Binder mutations against Immunity protein BC_0921

The target is Immunity protein BC_0921: MKYPYSFEVLTNGKLVMRLPQEIKLMETFLGVEVSAFGDWILEEIHSVLNGKENYVVVNGNICGLEIRKDTTTVLDNLAEDGKGDFCEIETIELVDLIHIWQDKQKEFKKGKNKELK

The starting minibinder is: MTFLEIAKKYLKKLEEELDDDDIKEISIEAKPPSPNVRQIYALVILKNGEEIEDFFEVTRKDENQ

The two are predicted to dock like this:
Amino acid sequence: MKYPYSFEVLTNGKLVMRLPQEIKLMETFLGVEVSAFGDWILEEIHSVLNGKENYVVVNGNICGLEIRKDTTTVLDNLAEDGKGDFCEIETIELVDLIHIWQDKQKEFKKGKNKELK
Amino acid sequence: MTFLEIAKKYLKKLEEELDDDDIKEISIEAKPPSPNVRQIYALVILKNGEEIEDFFEVTRKDENQ
């Protein structure tokens, strides 16, 4: 994994992943879009990595992806002030981040569900 | 991934996150705006009045587009 990361549980009980400034938008993408449709997103990324598709555009609740084989652009579709919030990440590293988040989120949900009972 | 597969995975996620007794309504729709776009919209209304909305859309483009 190229990027340093950590996990934090907010005071409202929500799990978040903390990432470097150059890919900080990934925190929102992982927490919102991957949490809802992570497996579908992985399928689309892999379709580009294996050459089945050349270019795939994804849009979710907040973020979009422009998926290319080498580099994926992550966009904040709610940024209205013209600053163009986006980041670029190696597409292979994006897959690693998604898996890391999904594994942690699964572990965290198991603990939370047990506490509620 | 087919619509049914996506919908099944989404419902599995809800089952892991929510108690069925807390759920008032579930609505899942797939109304893509064109043939090259696939899309899902989900709305979950909880008995306490909270709402969970999820939207996802995929557009596949040719290399020359």

All structures and binding effects here are predicted by computation, and none has been measured.

Problem 1. The starting design is the first incumbent. A mutant changes binder Glu17 to Gln, Glu57 to Ala and Glu63 to Phe. The old residues respectively form a salt bridge with target Lys109, pair backbones with target Asn59 and graze target Asn54. How does it fare?

Solution. Predicted affinity falls sharply, and the incumbent stays. The mutant has no reliable modelled placement on the target. Losing the charge at position 17 may contribute, but the three effects cannot be separated.

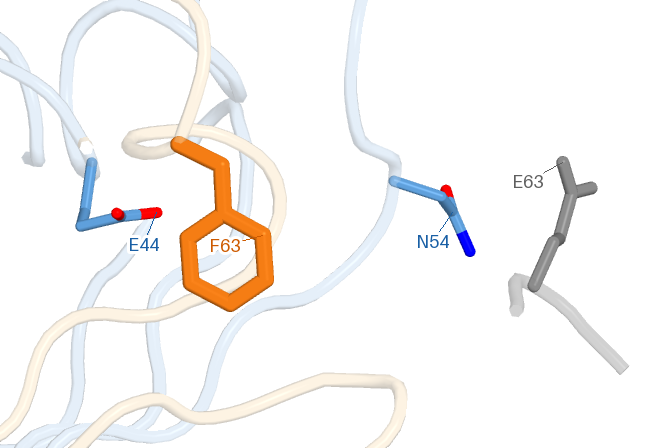
Glu63 to Phe, laid onto the incumbent's pose, with the old side chain gray, the new one orange and target Glu44 and Asn54 blue. Only one of the repeated predictions is pictured each time, with dashes for its possible hydrogen bonds; the description keeps to bonds found in a majority of the models.

Problem 2. Binder Ile6, in the first helix, rests against target Phe37 and Trp40. Binder Asp54, in the third strand, touches target Phe37 and hydrogen-bonds to target Asn61. What follows from Ile6 to Arg with Asp54 to Pro?

Solution. This mutant is expected to be a much weaker binder and is dropped. Its position is uncertain. Arginine probably suits the aromatic patch poorly, and proline may distort the strand.

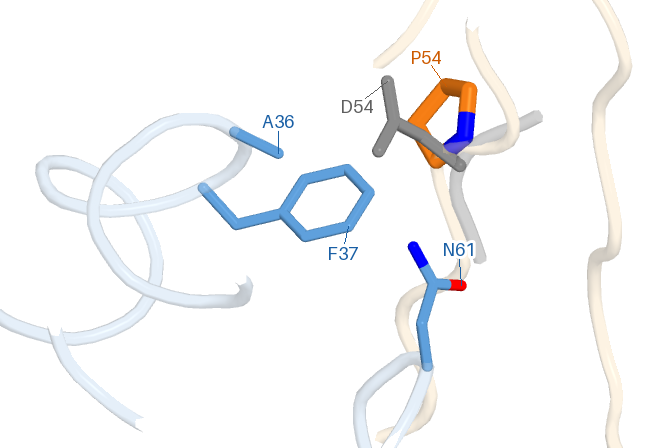
Asp54 to Pro beside target Ala36, Phe37 and Asn61.

Problem 3. Binder Thr59 pairs its backbone with target Val57, while binder Glu63, in a loop, brushes target Asn54. What do Thr59 to Ile and Glu63 to Arg do?

Solution. They are predicted to be harmless, but the incumbent stays. Isoleucine keeps the pairing and adds packing against target Val57, and binder Glu57 gains contact with target Asn59. The arginine remains peripheral. The added contacts bring no evident benefit.

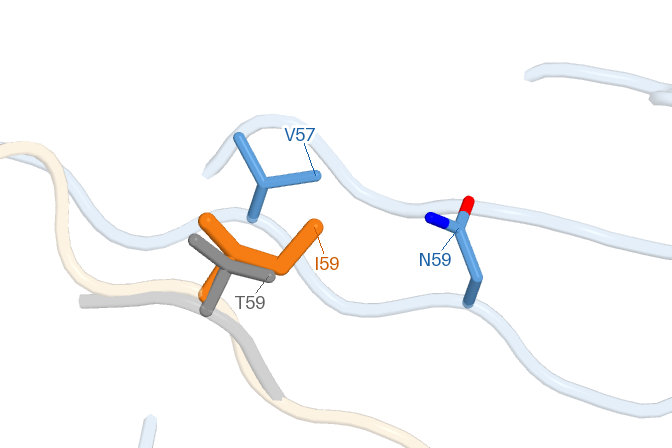
Thr59 to Ile beside target Val57 and Asn59.

Problem 4. In the binder's first helix, Lys13 lies against target Ser35 and Ala36. What is the effect of Lys13 to Arg?

Solution. Predicted affinity holds about level, and the mutation is not kept. Arginine only skims those residues, and binder Glu63 ends up near the like charge of target Glu53. Lysine's packing here seems dispensable.

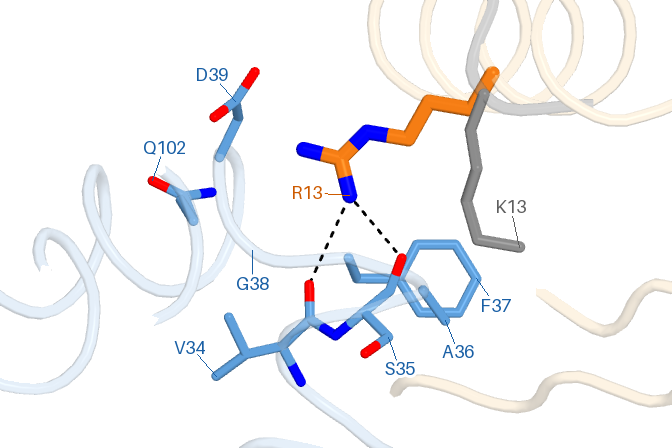
Lys13 to Arg near target Ser35, Ala36 and Asp39.

Problem 5. Binder Glu16, in the first helix, has no lasting target contact. Binder Phe55 touches target Gly60 and hydrogen-bonds through its backbone to target Asn61. How do Glu16 to Pro and Phe55 to Tyr fare?

Solution. The pair is predicted to impair binding severely and is discarded. No dependable complex emerges. Proline lacks the backbone hydrogen a helix needs, making it the likelier cause, though tyrosine is not tested alone.

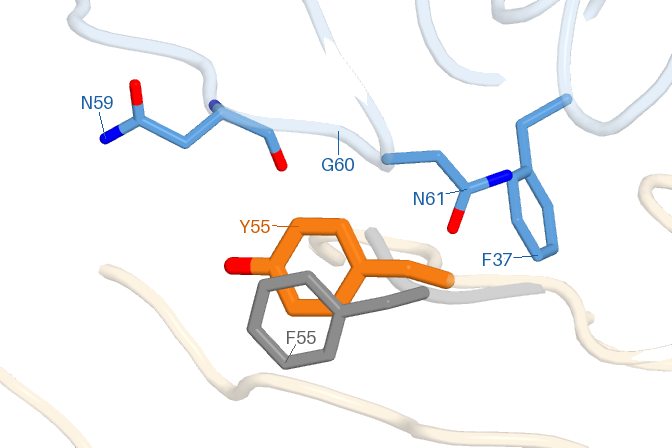
Phe55 to Tyr, laid onto the incumbent's pose, near target Gly60 and Asn61.

Problem 6. Binder Lys9 forms a salt bridge with target Asp39, binder Lys13 touches target Ser35 and Ala36, and binder Asn64 has no regular partner. What comes of Lys9 to Asn, Lys13 to Glu and Asn64 to Asp?

Solution. Predicted binding is essentially unchanged, so the incumbent remains. Asparagine loses the bridge, but the new glutamate pairs with target Lys109, and the new aspartate pairs with target Arg68 while touching target Tyr55. Gains and losses may cancel.

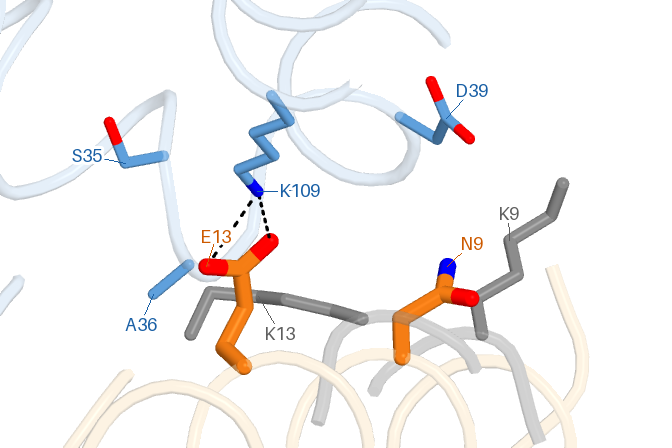
Lys13 to Glu and Lys9 to Asn with target Ser35, Ala36, Asp39 and Lys109.

Problem 7. Binder Lys9 pairs with target Asp39, and binder Val58, in the third strand, sits against the target's Trp40, Glu44 and Val58. What happens with Lys9 to Arg and Val58 to Arg?

Solution. A weaker binder is expected, and neither mutation is kept. The new contacts are uncertain. Position 9 retains its charge, so the likelier problem is a long, charged side chain crowding valine's site.

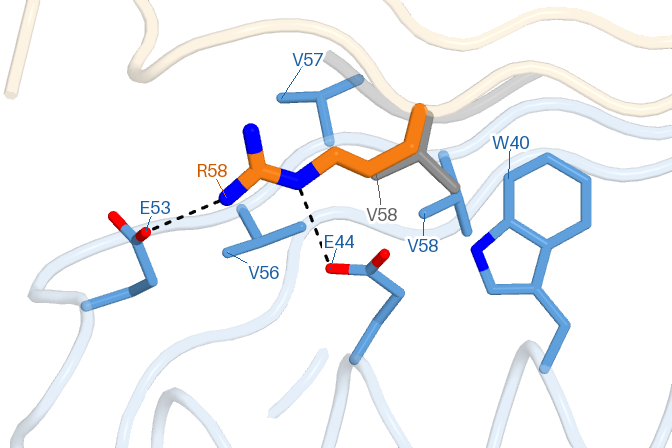
Binder Val58 to Arg among target Trp40, Glu44 and Val58.

Problem 8. Binder Gln39 grazes target Trp40, binder Asp54 contacts target Phe37 and Asn61, and binder Phe56 nestles among target Phe37, Trp40, Ile41 and Val58. What do Gln39 to Glu, Asp54 to Pro and Phe56 to Leu do together?

Solution. They are predicted to be very harmful, leaving the incumbent in place. The mutant cannot be placed reliably. Both mutants with proline at position 54 fare badly, which suggests strand distortion without isolating it.

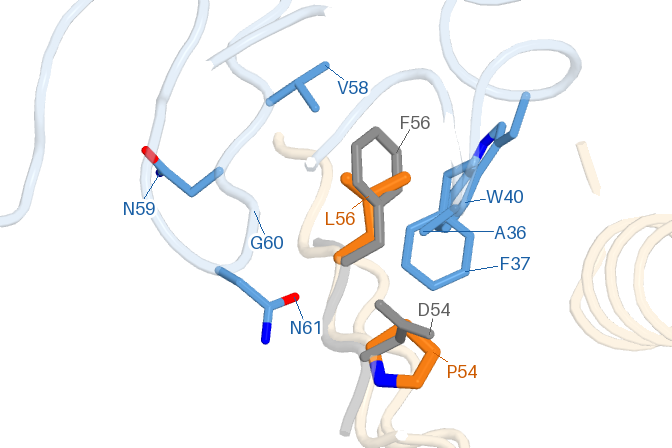
Phe56 to Leu and Asp54 to Pro near target Phe37, Trp40, Val58 and Asn61.

Problem 9. Binder Phe56 reaches from the third strand into the hydrophobic pocket of target Phe37, Trp40, Ile41 and Val58. What does Phe56 to Met do alone?

Solution. Predicted affinity rises greatly, and this mutant becomes the incumbent. Methionine touches the same residues, and binder Glu53 gains a backbone hydrogen bond to target Asn61. A flexible, unbranched side chain probably fits the pocket better than a rigid ring and may let the strand settle.

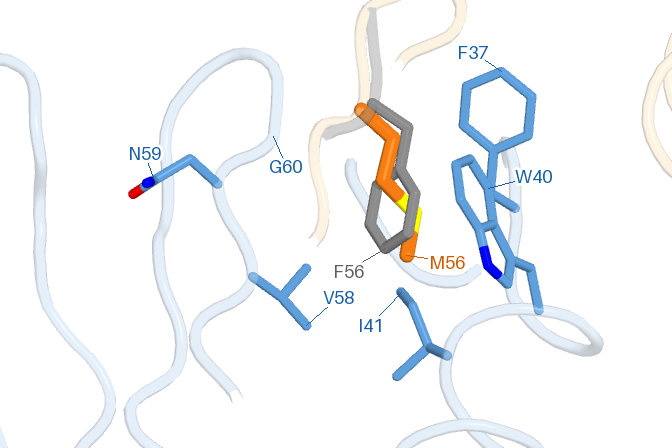
Phe56 to Met among target Phe37, Trp40, Ile41 and Val58.

Problem 10. At the end of the third strand, binder Lys61 lies against target Tyr55 and pairs with its backbone. How does Lys61 to Tyr compare?

Solution. The mutation is predicted to be harmless but is not adopted. Tyrosine preserves those contacts and also reaches target Val57. As at position 59, extra packing on that valine appears to add little.

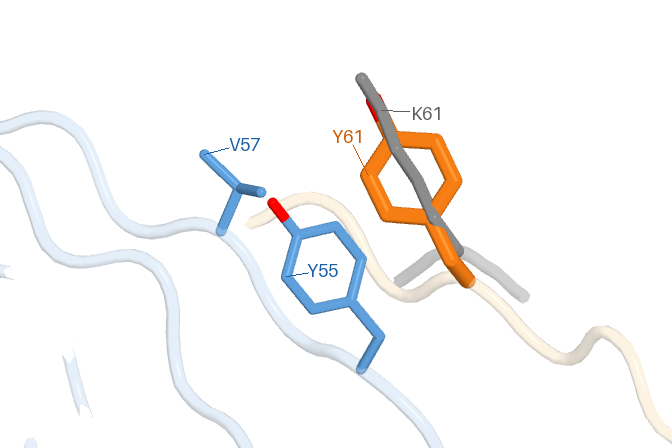
Lys61 to Tyr beside target Tyr55 and Val57.

Problem 11. Binder Met56 contacts target Phe37, Trp40, Ile41 and Val58. What results from Met56 to Glu?

Solution. Predicted affinity falls steeply, so methionine stays. No trustworthy bound arrangement is found. Glutamate is similar in length, but burying its charge among nonpolar side chains probably means shedding water without compensation.

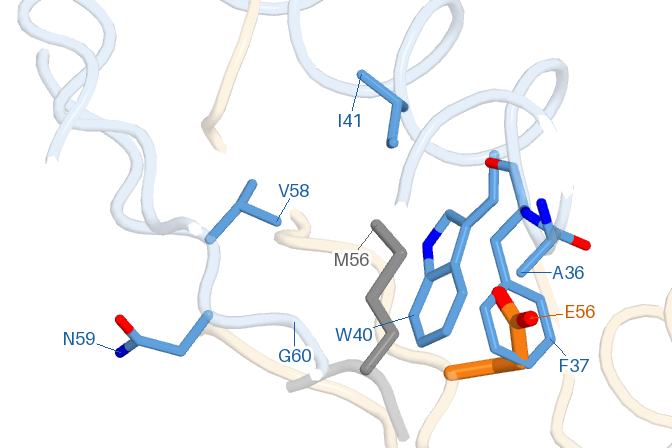
Met56 to Glu, laid onto the incumbent's pose, among target Phe37, Trp40, Ile41 and Val58.

Problem 12. Binder Lys13 touches target Ser35 and Ala36, binder Val58 meets target Trp40, Glu44 and Val58, and binder Lys61 pairs with target Tyr55. What follows from Lys13 to Tyr, Val58 to Ala and Lys61 to Tyr?

Solution. The mutant is expected to be a stronger binder, and all three mutations carry forward. Binder Tyr13 keeps lysine's partners, alanine releases target Val58, and binder Tyr61 adds packing with target Val57 and a backbone hydrogen bond with target Asn54. Elsewhere, binder Arg38 gains a salt bridge with target Glu43, while some packing is lost, including that of binder Ile6 against target Phe37. Since Lys61 to Tyr alone is neutral, the gain probably involves the other mutations or the combination.

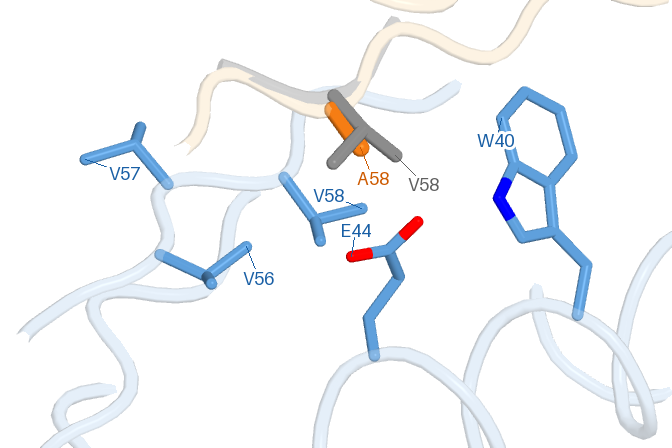
Binder Val58 to Ala near target Trp40, Glu44 and Val58.

Problem 13. Binder Tyr10, in the first helix, leans on target Phe37, and binder Asp62, in a loop, lightly contacts target Glu53 and Asn54. What do Tyr10 to Phe and Asp62 to Tyr do?

Solution. They are predicted to impair binding and are dropped. Phenylalanine still meets target Phe37, and the new tyrosine makes a backbone hydrogen bond to target Asn54. These contacts do not explain the decline.

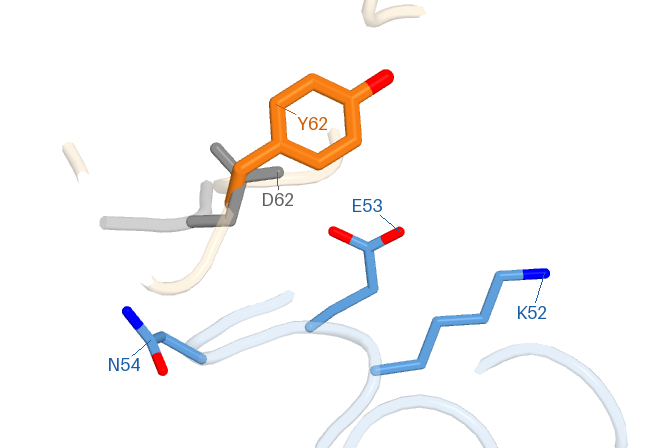
Asp62 to Tyr beside target Lys52, Glu53 and Asn54.

Problem 14. Binder Met1 lies across target Asp39, Trp40 and Glu43, with a backbone hydrogen bond to the last. Binder Tyr10 touches target Phe37. How does Met1 to Arg with Tyr10 to Phe fare?

Solution. A far weaker binder is expected, and the incumbent stands. Arginine forms a salt bridge with target Glu43 but gives up the backbone bond and methionine's other partners. Phenylalanine keeps its contact, while binder Glu63 loses its packing against target Asn54. Uncovering target Trp40 may be costly, though this mutant and the previous one also share the loss of the binder's Tyr10 hydroxyl.

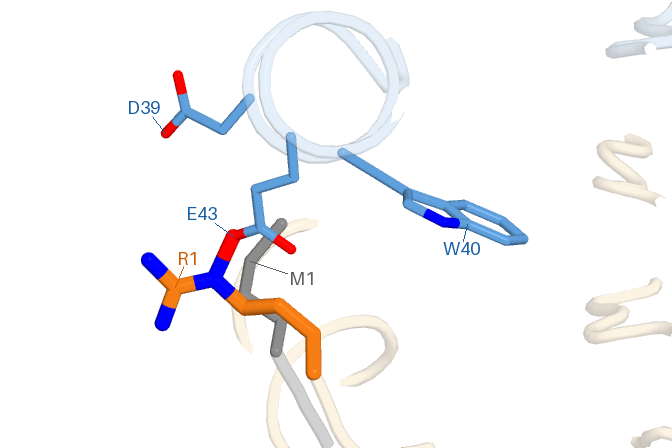
Met1 to Arg beside target Asp39, Trp40 and Glu43.

Problem 15. Binder Met56 occupies the pocket of target Phe37, Trp40, Ile41 and Val58, and binder Ala58 touches target Trp40 and Glu44. What happens when Met56 to Phe and Ala58 to Val restore the starting residues?

Solution. The reversal is predicted to be very harmful and is rejected. Both positions keep their partners, and phenylalanine even adds target Gly60. Binder Arg38 loses its bridge to target Glu43, while binder Arg60 gains one to target Glu53. Together with Problem 9, this suggests that fit at position 56 matters more than extra contact, although valine may contribute.

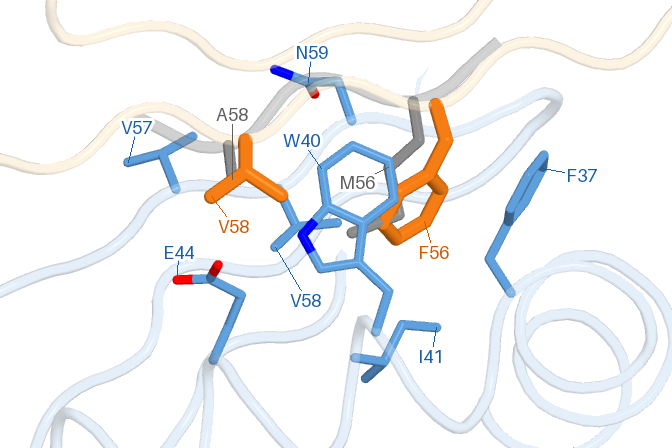
Met56 to Phe and Ala58 to Val among target Phe37, Trp40, Ile41 and Glu44.

Problem 16. Binder Glu53 brushes target Asn61, binder Glu57 pairs backbones with target Asn59, and binder Glu63 rests on target Asn54. What comes of Glu53 to Arg, Glu57 to Leu and Glu63 to Phe?

Solution. There is a large fall in predicted affinity, and nothing is kept. The modelled complex is too uncertain to explain it. Problem 1 also replaces binder Glu57 and puts phenylalanine at position 63, so either change may be unfavorable.

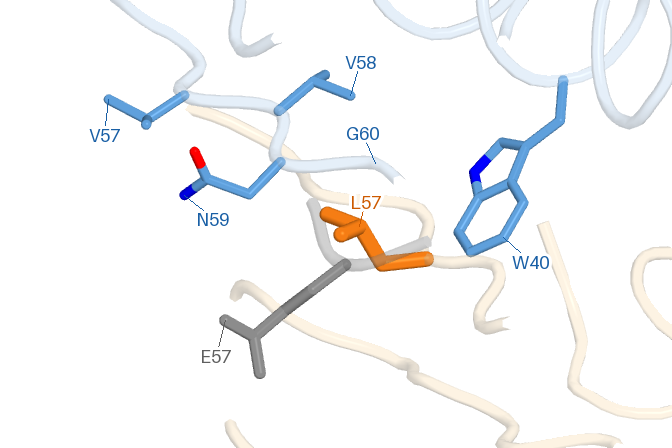
Glu57 to Leu, laid onto the incumbent's pose, near target Val57, Val58 and Asn59.

Problem 17. Binder Ile40, in the second strand, touches target Phe37 and Trp40. Binder Arg60 forms a salt bridge with target Glu44 and lies against target Glu53 and Val56. What do Ile40 to Phe and Arg60 to Lys do?

Solution. The pair is predicted to improve binding, and the mutant becomes the incumbent. Phenylalanine meets the same aromatic residues, lysine bridges to target Glu53 instead of Glu44, and binder Glu63 no longer rests on target Asn54. Ring-to-ring packing, the relocated bridge or both could account for the gain.

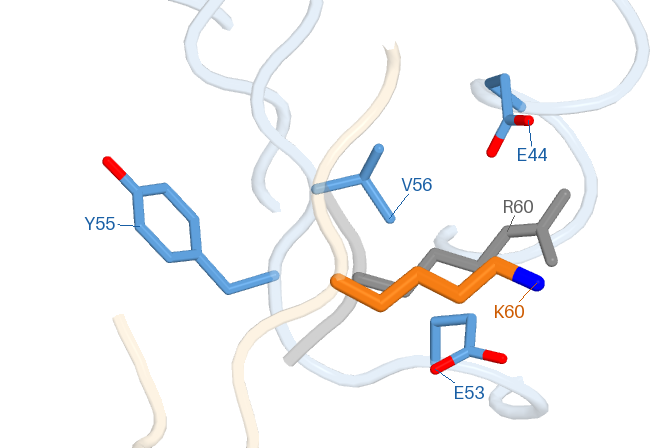
Arg60 to Lys near target Glu44, Glu53, Tyr55 and Val56.

The best design overall is expected to be a much stronger binder than the start. It carries Lys13 to Tyr, Ile40 to Phe, Phe56 to Met, Val58 to Ala, Arg60 to Lys and Lys61 to Tyr.

Its sequence is: MTFLEIAKKYLKYLEEELDDDDIKEISIEAKPPSPNVRQFYALVILKNGEEIEDFMEATKYDENQ

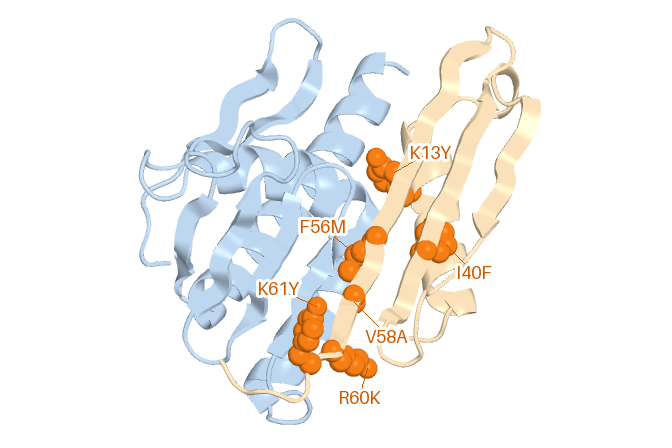
The final complex, with the target pale blue, the binder pale orange and side chains that differ from the start as orange spheres.

The predictions favor a binder whose third strand pairs its backbone, at positions 55, 57, 59 and 61, with target Asn61, Asn59, Val57 and Tyr55. The clearest side-chain preference is for flexible, nonpolar methionine at binder position 56, in the pocket of target Phe37, Trp40, Ile41 and Val58. Binder Met1, Ile6, Tyr10 and Phe40 cover the target's aromatic pair with nonpolar surface. Around them, binder Lys9, Arg38 and Lys60 meet target Asp39, Glu43 and Glu53, while binder Glu16 and Glu17 meet target Lys109. A small residue at binder position 58, aromatics at 13, 40 and 61, and lysine at 60 are favored only as parts of combinations.

The predictions disfavor glutamate or phenylalanine at binder position 56. Less certainly, because these mutations come with others, they argue against proline in the first helix or pairing strand, arginine at positions 1, 6 or 58, phenylalanine at 10 or 63, and replacing binder Glu57.